Q: Which surface of the target, Regulator of microtubule dynamics protein 1 from Rhodothermus, does this nanobody cover? The two chains, each numbered sequentially from its first residue, are these.
Target: MRSGKSRLLIVALWLLGAKVGWAQDGLWLAHVDSLWQQGAFEEALALLDDSLQRNPNAAELLWRRSRLRVELGLRARDKERRRGLYRLGLEDARAAIAADSLNSRAYVAAAIAAGRLALVSGPRAKVELARQIRAYIDRALALDPNDDIAYHLRGRWRYEVATLSFFERTLVRLIYGGLPDASLEEAAEDFRRALALRERVVHHLELGRTLLRLGDREGAIHELERALALPPTEPDDTTYQAEARRLLARIR
Starting nanobody: QVQLQESGGGLVQAGGSLRLSCAASGRTSGIDAMGWFRQAPGKEREFVATIAWDDGITYYTDSVKGRFTISRDNAKNTVYLQMNSLKPDDTAVYYCAAFEDADESDRFLRWDDYWGQGTQVTVSS

Structure prediction before any mutation:
């Protein structure tokens, strides 16, 4: 839906801001964010790398580079490159937290990077990262209770813990240090909170998945159909819509 | 894909010892941990001991600490449970378990669990 007019306006304002030196950081960051939305991750990363050489402790740049490195990791075919990008993303998010411990987006970026790193980590690291993810999410929500991504991340975390088998729970609780309890009802509430703040394909997808596990088949179908009805405006939306289609096919 | 074969169970007098073995075969490259669980008649299956495959750290339920030792032989994909100072309360079916990272899962805390058929341990008073 955002047209070439919006992109041209952002670029034009960026160039004007550079010429007069006013509002440049805000307009420049909006340009970086626009590149992210377009899936131009390599171009956005190059801009952030250049700026971070001049301002190595800029929290607003560091958490954005964290997010970009995770997106590149999602697209890497090589497992070692994927793991490396996730690790670098987590390092950037932690550096953002160190630079500004009151930046809620830095904690969100840390939770995202840690979640992706856990997928490619061994069992002790998975549980340690899961513990860190929850701490990052809780801090992010304490700093900004209106962050739909933070509620989504807590919902995913709660879903993961709530769906551990009896024996997986035994490993986690007794052997690898334990995790806070969670329920599917709590996960669903988090996804509803995320949707109330901002409608996204991924929020509908995960609420639908959670309702299916709760035995609410009709609610699950409704949410999955909503995920498919939205225009795919974010970089990963078509992937999430493909998953929603697969879940619906299994239900119907 | 992972098959587990237990051996070493039997009848023993209180104070005695037994050594359980569990050999893993099939596709074993993804094993994250192996361990032992037990189930007494009328009770829930409970954790006994485990060994993490990456760093070799062992963990024991409180009632067996100091009496039981888990170890592994990586060349044979085998874990052992040395059970000393056995008590009648140790009487149970002992199950070997292996936990493998679920490669095709979209969940980061998911393992596939594989279980042996169990071996009976009976400790007479």
């Amino acid at each position: 839906m955002r047209s070439g007019k919006s992109r041209l306006l952002i670029v034009a304002l960026w160039l004007l801001g550079a010429k007069v030196g006013w509002a440049q950081d805000g307009l420049w960051l909006a340009h970086v964010d626009s590149l992210w939305q377009q899936g131009a991750f390599e171009e956005a990363l190059a801009l952030l790398d250049d700026s971070l050489q001049r301002n190595p402790n800029a929290a607003e740049l560091l958490w954005r580079r964290s997010r970009l490195r995770v997106e590149l990791g999602l697209r890497a075919r090589d497992k070692e490159r994927r793991r490396g990008l996730y690790r670098l993303g987590l390092e950037d998010a932690r550096a953002a937290i160190a630079a500004d411990s009151l930046n809620s987006r830095a904690y969100v970026a840390a939770a995202i990077a840690a979640g992706r790193l856990a997928l490619v980590s061994g069992p002790r690291a998975k549980v340690e990262l899961a513990r860190q993810i929850r701490a990052y999410i809780d801090r992010a929500l304490a700093l900004d209770p209106n962050d739909d991504i933070a509620y989504h991340l807590r919902g995913r975390w709660r879903y993961e813990v709530a769906t551990l088998s009896f024996f997986e729970r035994t490993l986690v609780r007794l052997i690898y240090g334990g995790l806070p309890d969670a329920s599917l009802e709590e996960a669903a509430e988090d996804f509803r909170r995320a949707l109330a703040l901002r409608e996204r394909v991924v929020h509908h997808l995960e609420l639908g998945r959670t309702l299916l596990r709760l035995g609410d088949r009709e609610g699950a179908i409704h949410e999955l159909e909503r995920a498919l009805a939205l225009p795919p405006t974010e970089p990963d939306d078509t992937t999430y819509q493909a998953e929603a289609r697969r879940l619906l096919a299994r239900i119907r | 894909q992972v098959q587990l074969q237990e051996s070493g169970g039997g009848l023993v007098q209180a104070g005695g010892s037994l050594r359980l073995s569990c050999a893993a075969s099939g596709r074993t490259s993804g094993i994250d941990a192996m361990g032992w669980f037990r189930q007494a008649p009328g009770k829930e299956r409970e954790f006994v001991a485990t060994i993490a495959w990456d760093d070799g750290i062992t963990y024991y339920t409180d009632s067996v600490k100091g009496r039981f030792t888990i170890s592994r032989d990586n060349a044979k994909n085998t874990v052992y449970l040395q059970m000393n100072s056995l008590k009648p309360d140790d009487t149970a079916v002992y199950y070997c378990a292996a936990f493998e990272d679920a490669d095709e899962s979209d969940r980061f805390l998911r393992w596939d669990d594989y279980w042996g058929q169990g071996t009976q341990v009976t400790v007479s008073s």

A: It covers a mostly helical surface with two characters. One part is greasy, built from target residues such as F166, F167, L171, L174 and I175. The other mixes small and oily residues (A118, A130, I133) with charged ones: R124 and K126 are positive, E160 and E168 negative. The nanobody's CDR3 does most of the work, with F108 buried among A118, L119, A130 and I133, while R107 and R110 pair with E160 and E168. CDR2 and several framework residues lie against the greasy part. Everything said here about structure and binding is inferred by computation; none of it has been observed in an experiment.

Q: Take the mutant carrying D54S and D113Q first. What do those two aspartates do?

A: Little. D54, in CDR2, only grazes target R124, and D113, late in CDR3, just brushes F167. The predicted affinity is essentially unchanged, so the starting design remains the current lead. S54 makes no lasting contact, while Q113 hydrogen-bonds to S165 and lies against F167. Perhaps the new polar contact at 113 offsets the loss of a negative charge near R124, but the pair can't be separated.

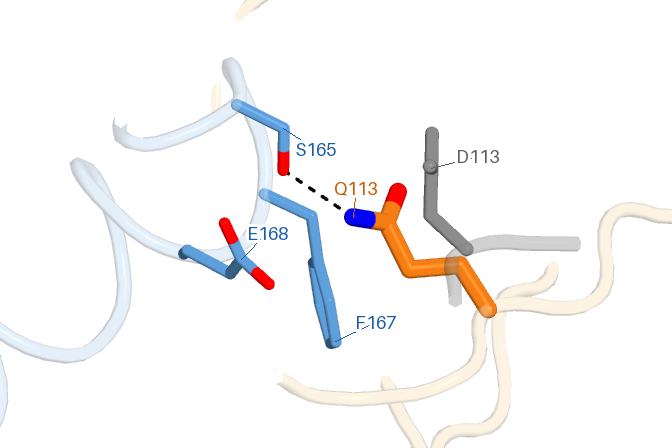
D113Q, with the old side chain in gray, the new one in orange and target residues S165, F167 and E168 in blue. These views use one predicted model apiece and draw its polar contacts as dashes; the description keeps to bonds found in a majority of the models.

Q: Next, Y59I with R107H. What is at stake there?

A: Y59, in CDR2, rests on target L174 and I175. R107, in CDR3, forms a salt bridge with E160 and hydrogen bonds to T163 and to the backbone of E160 and T163. Even so, this mutant is predicted to bind about as well as the current lead, which stays in place. I59 keeps I175 but loses L174; H107 still hydrogen-bonds to E160 and touches Y159. A likely reason is that both replacements keep part of the old chemistry, one oily and one polar.

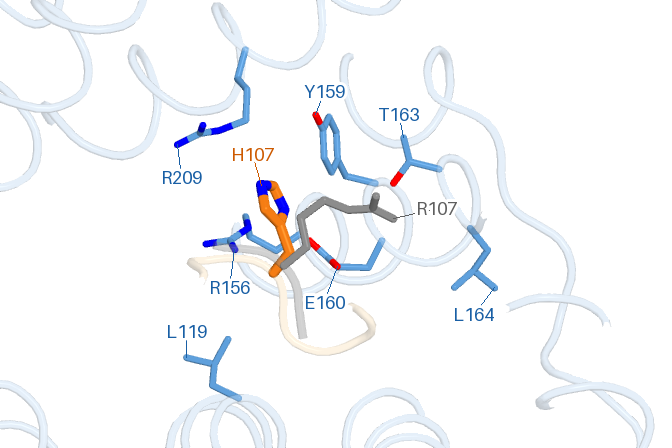
R107H, shown with target residues L119, R156, Y159, E160, T163, L164 and R209.

Q: And a triple mutant, T50S, D101E and F108R?

A: T50 touches target I175, D101 pairs with K126, and F108 fills the pocket lined by A118, L119, A130 and I133. The combination is a poorer predicted binder, and the current lead is kept. The model offers no trustworthy placement for the new side chains, so there are no new contacts to interpret. Arginine's charge would probably sit badly in so oily a pocket, though the other two mutations may share the blame.

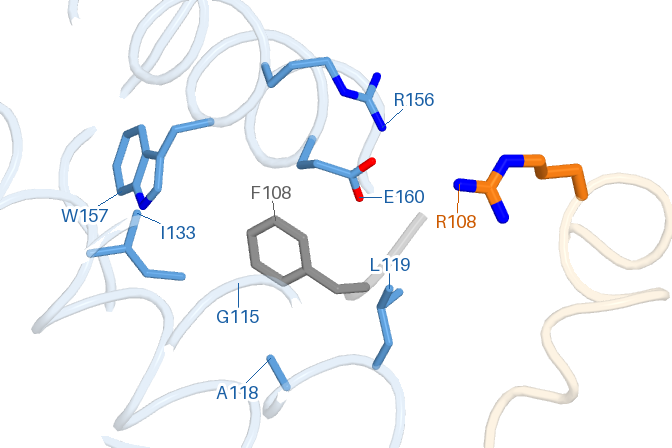
F108R laid onto the earlier design's pose, with target residues G115, A118, L119, I133, R156, W157 and E160.

Q: What if T50S comes with R110L instead?

A: T50 again gives up its methyl group near target I175, and R110 is the CDR3 residue that forms a salt bridge with E168. The predicted effect is negative, and the current lead holds. Here too, the new side chains can't be placed reliably. Leucine carries no charge to answer E168, which may be the cost, but this mutant alone doesn't separate the two mutations.

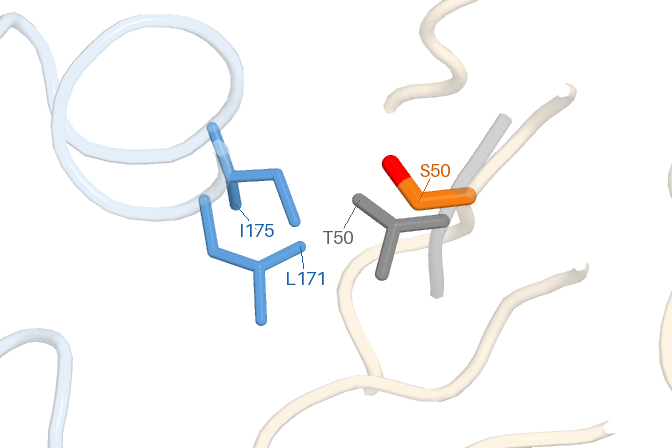
T50S, with target residues L171 and I175.

Q: Now three CDR3 mutations together: D106Y, L109P and D113G.

A: D106 hydrogen-bonds to target R156 through its backbone, L109 packs against K126 and A130, and D113 merely brushes F167. Together, the changes are predicted to destabilize the complex severely, so the current lead is unchanged. No dependable pose emerges. Proline stiffens a backbone and glycine loosens it, so the loop may no longer hold its shape; which mutation matters most is unknown.

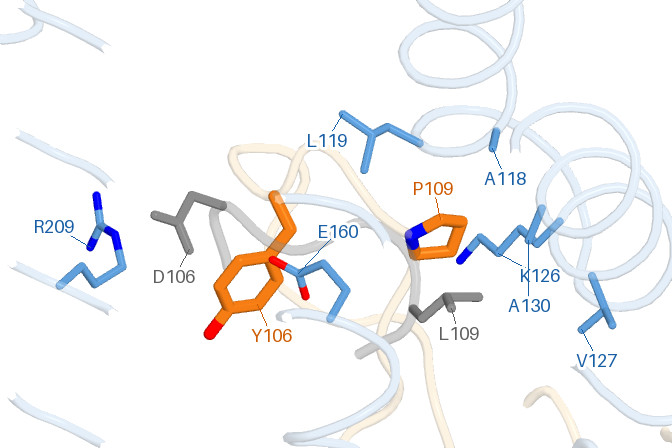
L109P and D106Y, with target residues A118, L119, K126, V127, A130, E160 and R209.

Q: Consider D32L plus R107S. D32 is in CDR1, against target P123, and R107 is the residue paired with E160.

A: Predicted affinity hardly moves, and the current lead stays. L32 covers G122 as well as P123, while S107 keeps only a hydrogen bond to E160. Elsewhere, D101 gains a salt bridge with K79, but T50 loses I175 and Y59 loses L174. The added oily contact at 32 may compensate for the lost charge pair at 107, though that is only a guess from a double mutation.

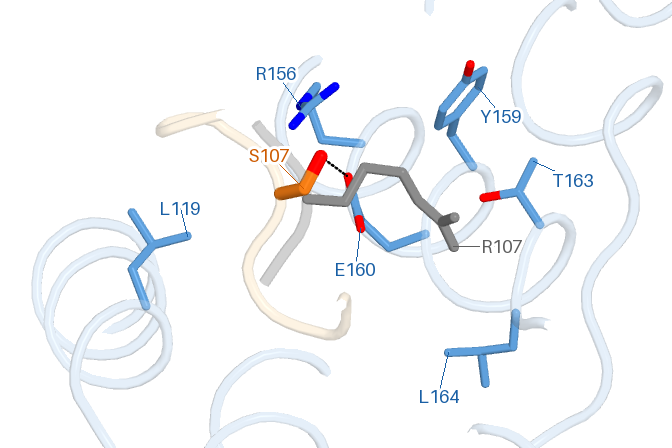
R107S, with target residues L119, R156, Y159, E160, T163 and L164.

Q: What about T50S, F108L and R110K in one mutant?

A: The old residues are familiar: T50 on target I175, F108 in the A118/L119/A130/I133 pocket, and R110 paired with E168. This version is expected to be neither a stronger nor a weaker binder, and it doesn't replace the current lead. S50 barely reaches I175. L108 still packs on A130 and I133 but not on A118 or L119, and K110 preserves the salt bridge. The mutations are conservative where it seems to count: oily stays oily, and positive stays positive.

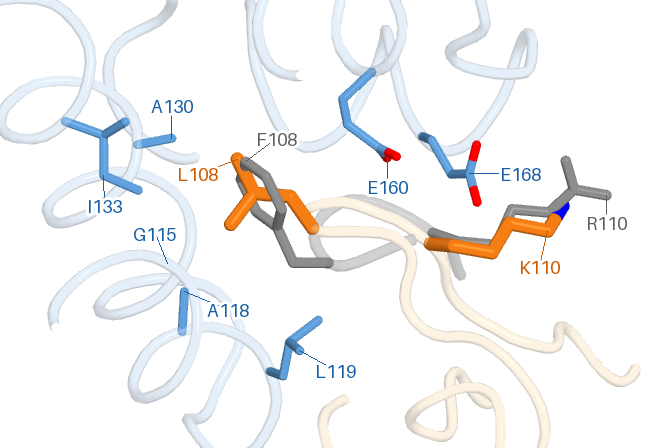
F108L and R110K, with target residues G115, A118, L119, A130, I133, E160 and E168.

Q: Then D106S on its own. Isn't D106's contact with target R156 made by its backbone?

A: It is, and serine has a backbone too. Yet the single mutation is predicted to destabilize the complex, and the current lead survives. The new residue has no reliable placement. The listed contact doesn't explain the loss; the missing negative charge might matter, but no contact shows how.

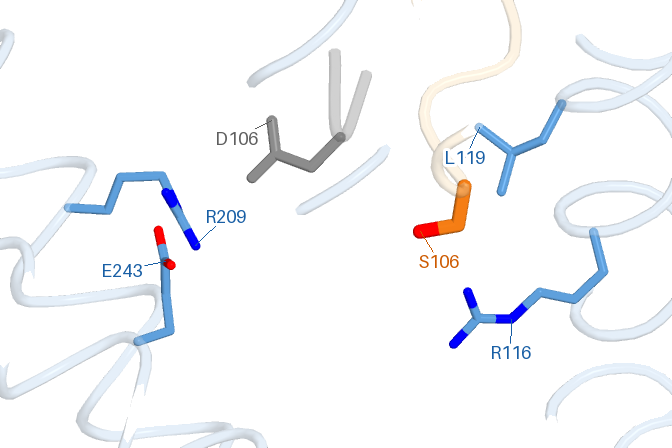
D106S laid onto the earlier design's pose, with target residues R116, L119, R209 and E243.

Q: How does Y59R with L109Q fare? Y59 rests on target L174 and I175, and L109 on K126 and A130.

A: It is expected to be a weaker binder, so nothing is carried forward. Neither new side chain settles into a believable position. Both mutations put polar groups where oily or aromatic ones had been, a plausible reason for the drop, but the two effects can't be told apart.

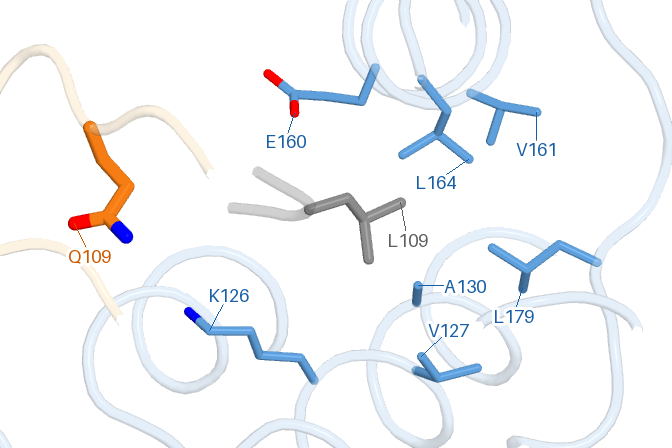
L109Q laid onto the earlier design's pose, with target residues K126, V127, A130, E160, V161, L164 and L179.

Q: D55W is a single mutation in CDR2. What does D55 do?

A: It forms a salt bridge with target R124. With tryptophan there, predicted affinity falls, and the current lead remains. W55 has no confident placement. Tryptophan is large and uncharged, so it can't replace the charge pair, which is the simplest explanation.

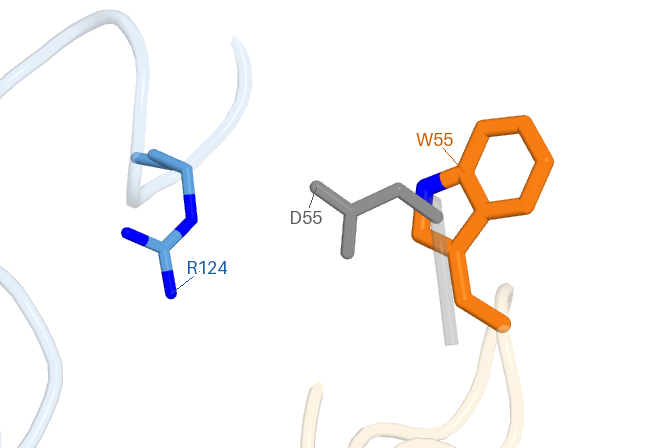
D55W, with target residue R124.

Q: The following mutant pairs D103S with F108M, both in CDR3.

A: D103 has no lasting contact with the target, while F108 fills the oily pocket and hydrogen-bonds to E160 through its backbone. This mutant is a far better predicted binder, and it becomes the current lead. S103 hydrogen-bonds to K126. M108 keeps A118, L119, A130 and I133 and its backbone bond, though L109 loses A130 and W111 loses P123. Methionine's flexible, oily side chain may suit the pocket, but the gain belongs to the pair.

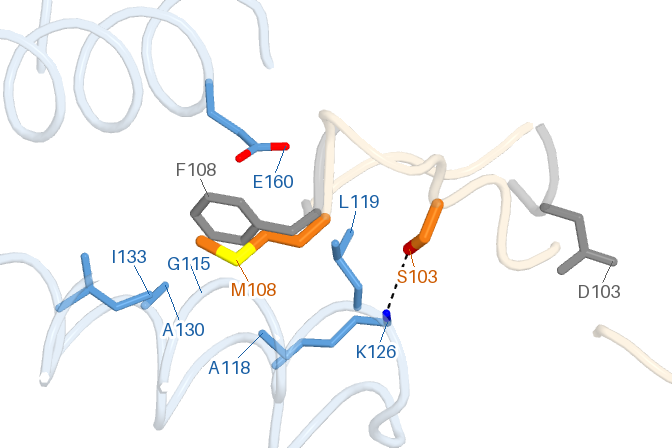
F108M and D103S, with target residues G115, A118, L119, K126, A130, I133 and E160.

Q: On that background, try I57S, F99L and D113N. What are the old residues doing?

A: I57, in CDR2, only skims target R124; F99 packs on F167 and L171; D113 brushes F167. The triple mutant is predicted to stabilize the complex by a large margin and is the new current lead. S57 now hydrogen-bonds to R124, L99 touches F167, E168 and L171, and N113 hydrogen-bonds to S165 and E168. Some contacts go, including the S103 bond to K126. Asparagine is neutral, so it should sit more easily beside E168 than aspartate does, but no single mutation can claim the improvement.

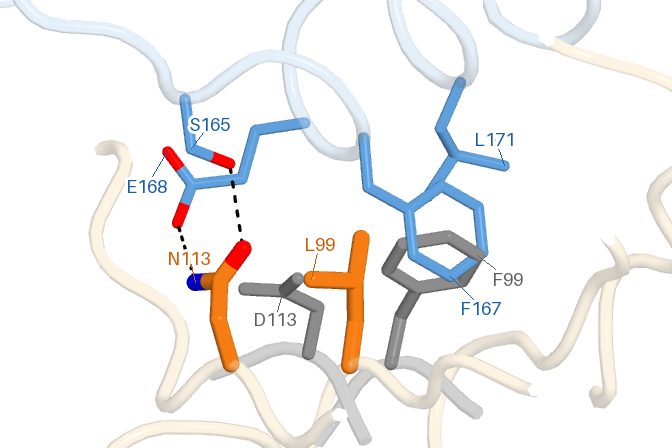
F99L and D113N, with target residues S165, F167, E168 and L171.

Q: Next is A33V, alone. A33 is in CDR1 and touches target L171.

A: The predicted effect is positive, and A33V joins the current lead. V33 reaches P123 and F167 as well as L171. The larger oily side chain probably covers more of the greasy surface, which appears to outweigh losses elsewhere, such as the D54 salt bridge with R124.

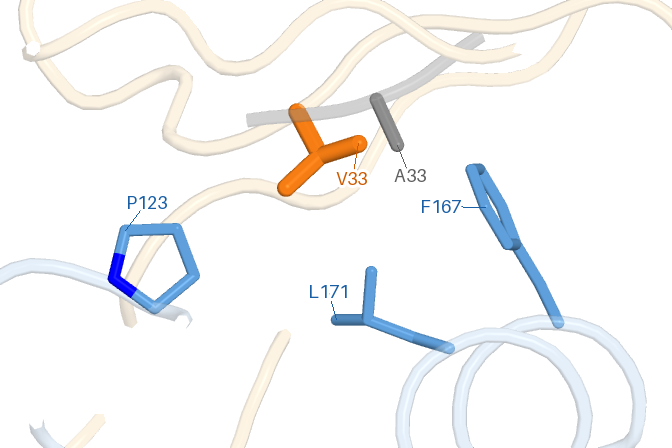
A33V, with target residues P123, F167 and L171.

Q: And Y59F? It removes only a hydroxyl group.

A: In the current lead, that hydroxyl hydrogen-bonds to the backbone of target L174, while the ring packs on L174 and I175. The mutant comes out level in predicted affinity, so Y59 stays. F59 keeps both packing contacts and loses the hydrogen bond, which suggests that the bond adds little here.

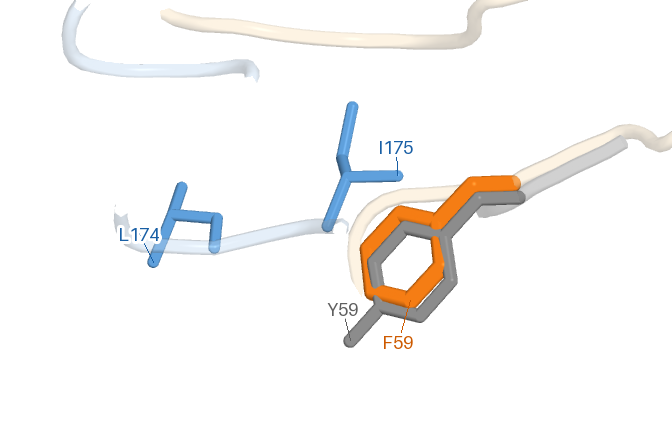
Y59F, with target residues L174 and I175.

Q: So which design finishes best?

A: The A33V mutant, which also carries D103S, F108M, I57S, F99L and D113N. It is a far better predicted binder than the starting design.
Final nanobody: QVQLQESGGGLVQAGGSLRLSCAASGRTSGIDVMGWFRQAPGKEREFVATIAWDDGSTYYTDSVKGRFTISRDNAKNTVYLQMNSLKPDDTAVYYCAALEDASESDRMLRWDNYWGQGTQVTVSS

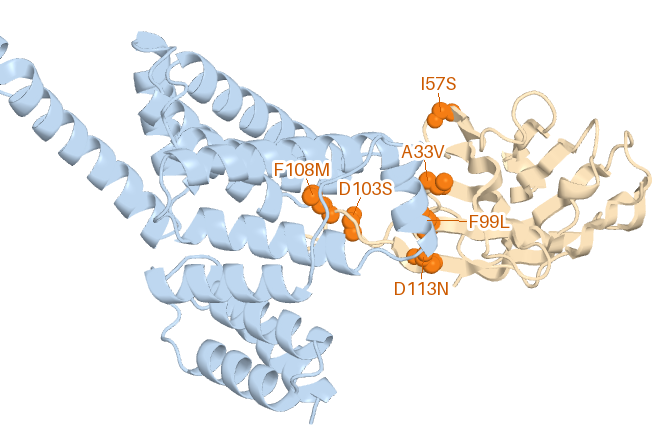
The whole final complex, with the target in pale blue, the nanobody in pale orange and the side chains that differ from the start as orange spheres.

Q: What does this target want from a binder?

A: The predictions favor an oily, uncharged side chain at 108, in the pocket formed by A118, A130 and I133. Methionine appears in a large gain and leucine in a neutral mutant, while arginine appears in a poorer one. Against F167 and L171, they favor valine over alanine at 33, the clearest single gain. At 59, an oily or aromatic residue facing L174 and I175 seems sufficient.

Charges should match their partners. An acid at 55 suits R124, and tryptophan there is unfavorable. A positive residue at 110 suits E168: lysine is tolerated, whereas leucine accompanies a loss. Position 107 is more forgiving, since histidine and serine both appear in neutral mutants that keep a hydrogen bond to E160. At 113, asparagine looks promising beside S165 and E168, but it arrived with two other mutations.

The predictions also advise keeping D106, even though its contacts don't say why, and leaving L109 alone, because proline and glutamine there both appear in poorer mutants, always in company. What to avoid, then, is charge in the oily pocket, the loss of a matched charge at 55 or 110, and careless changes in the middle of CDR3.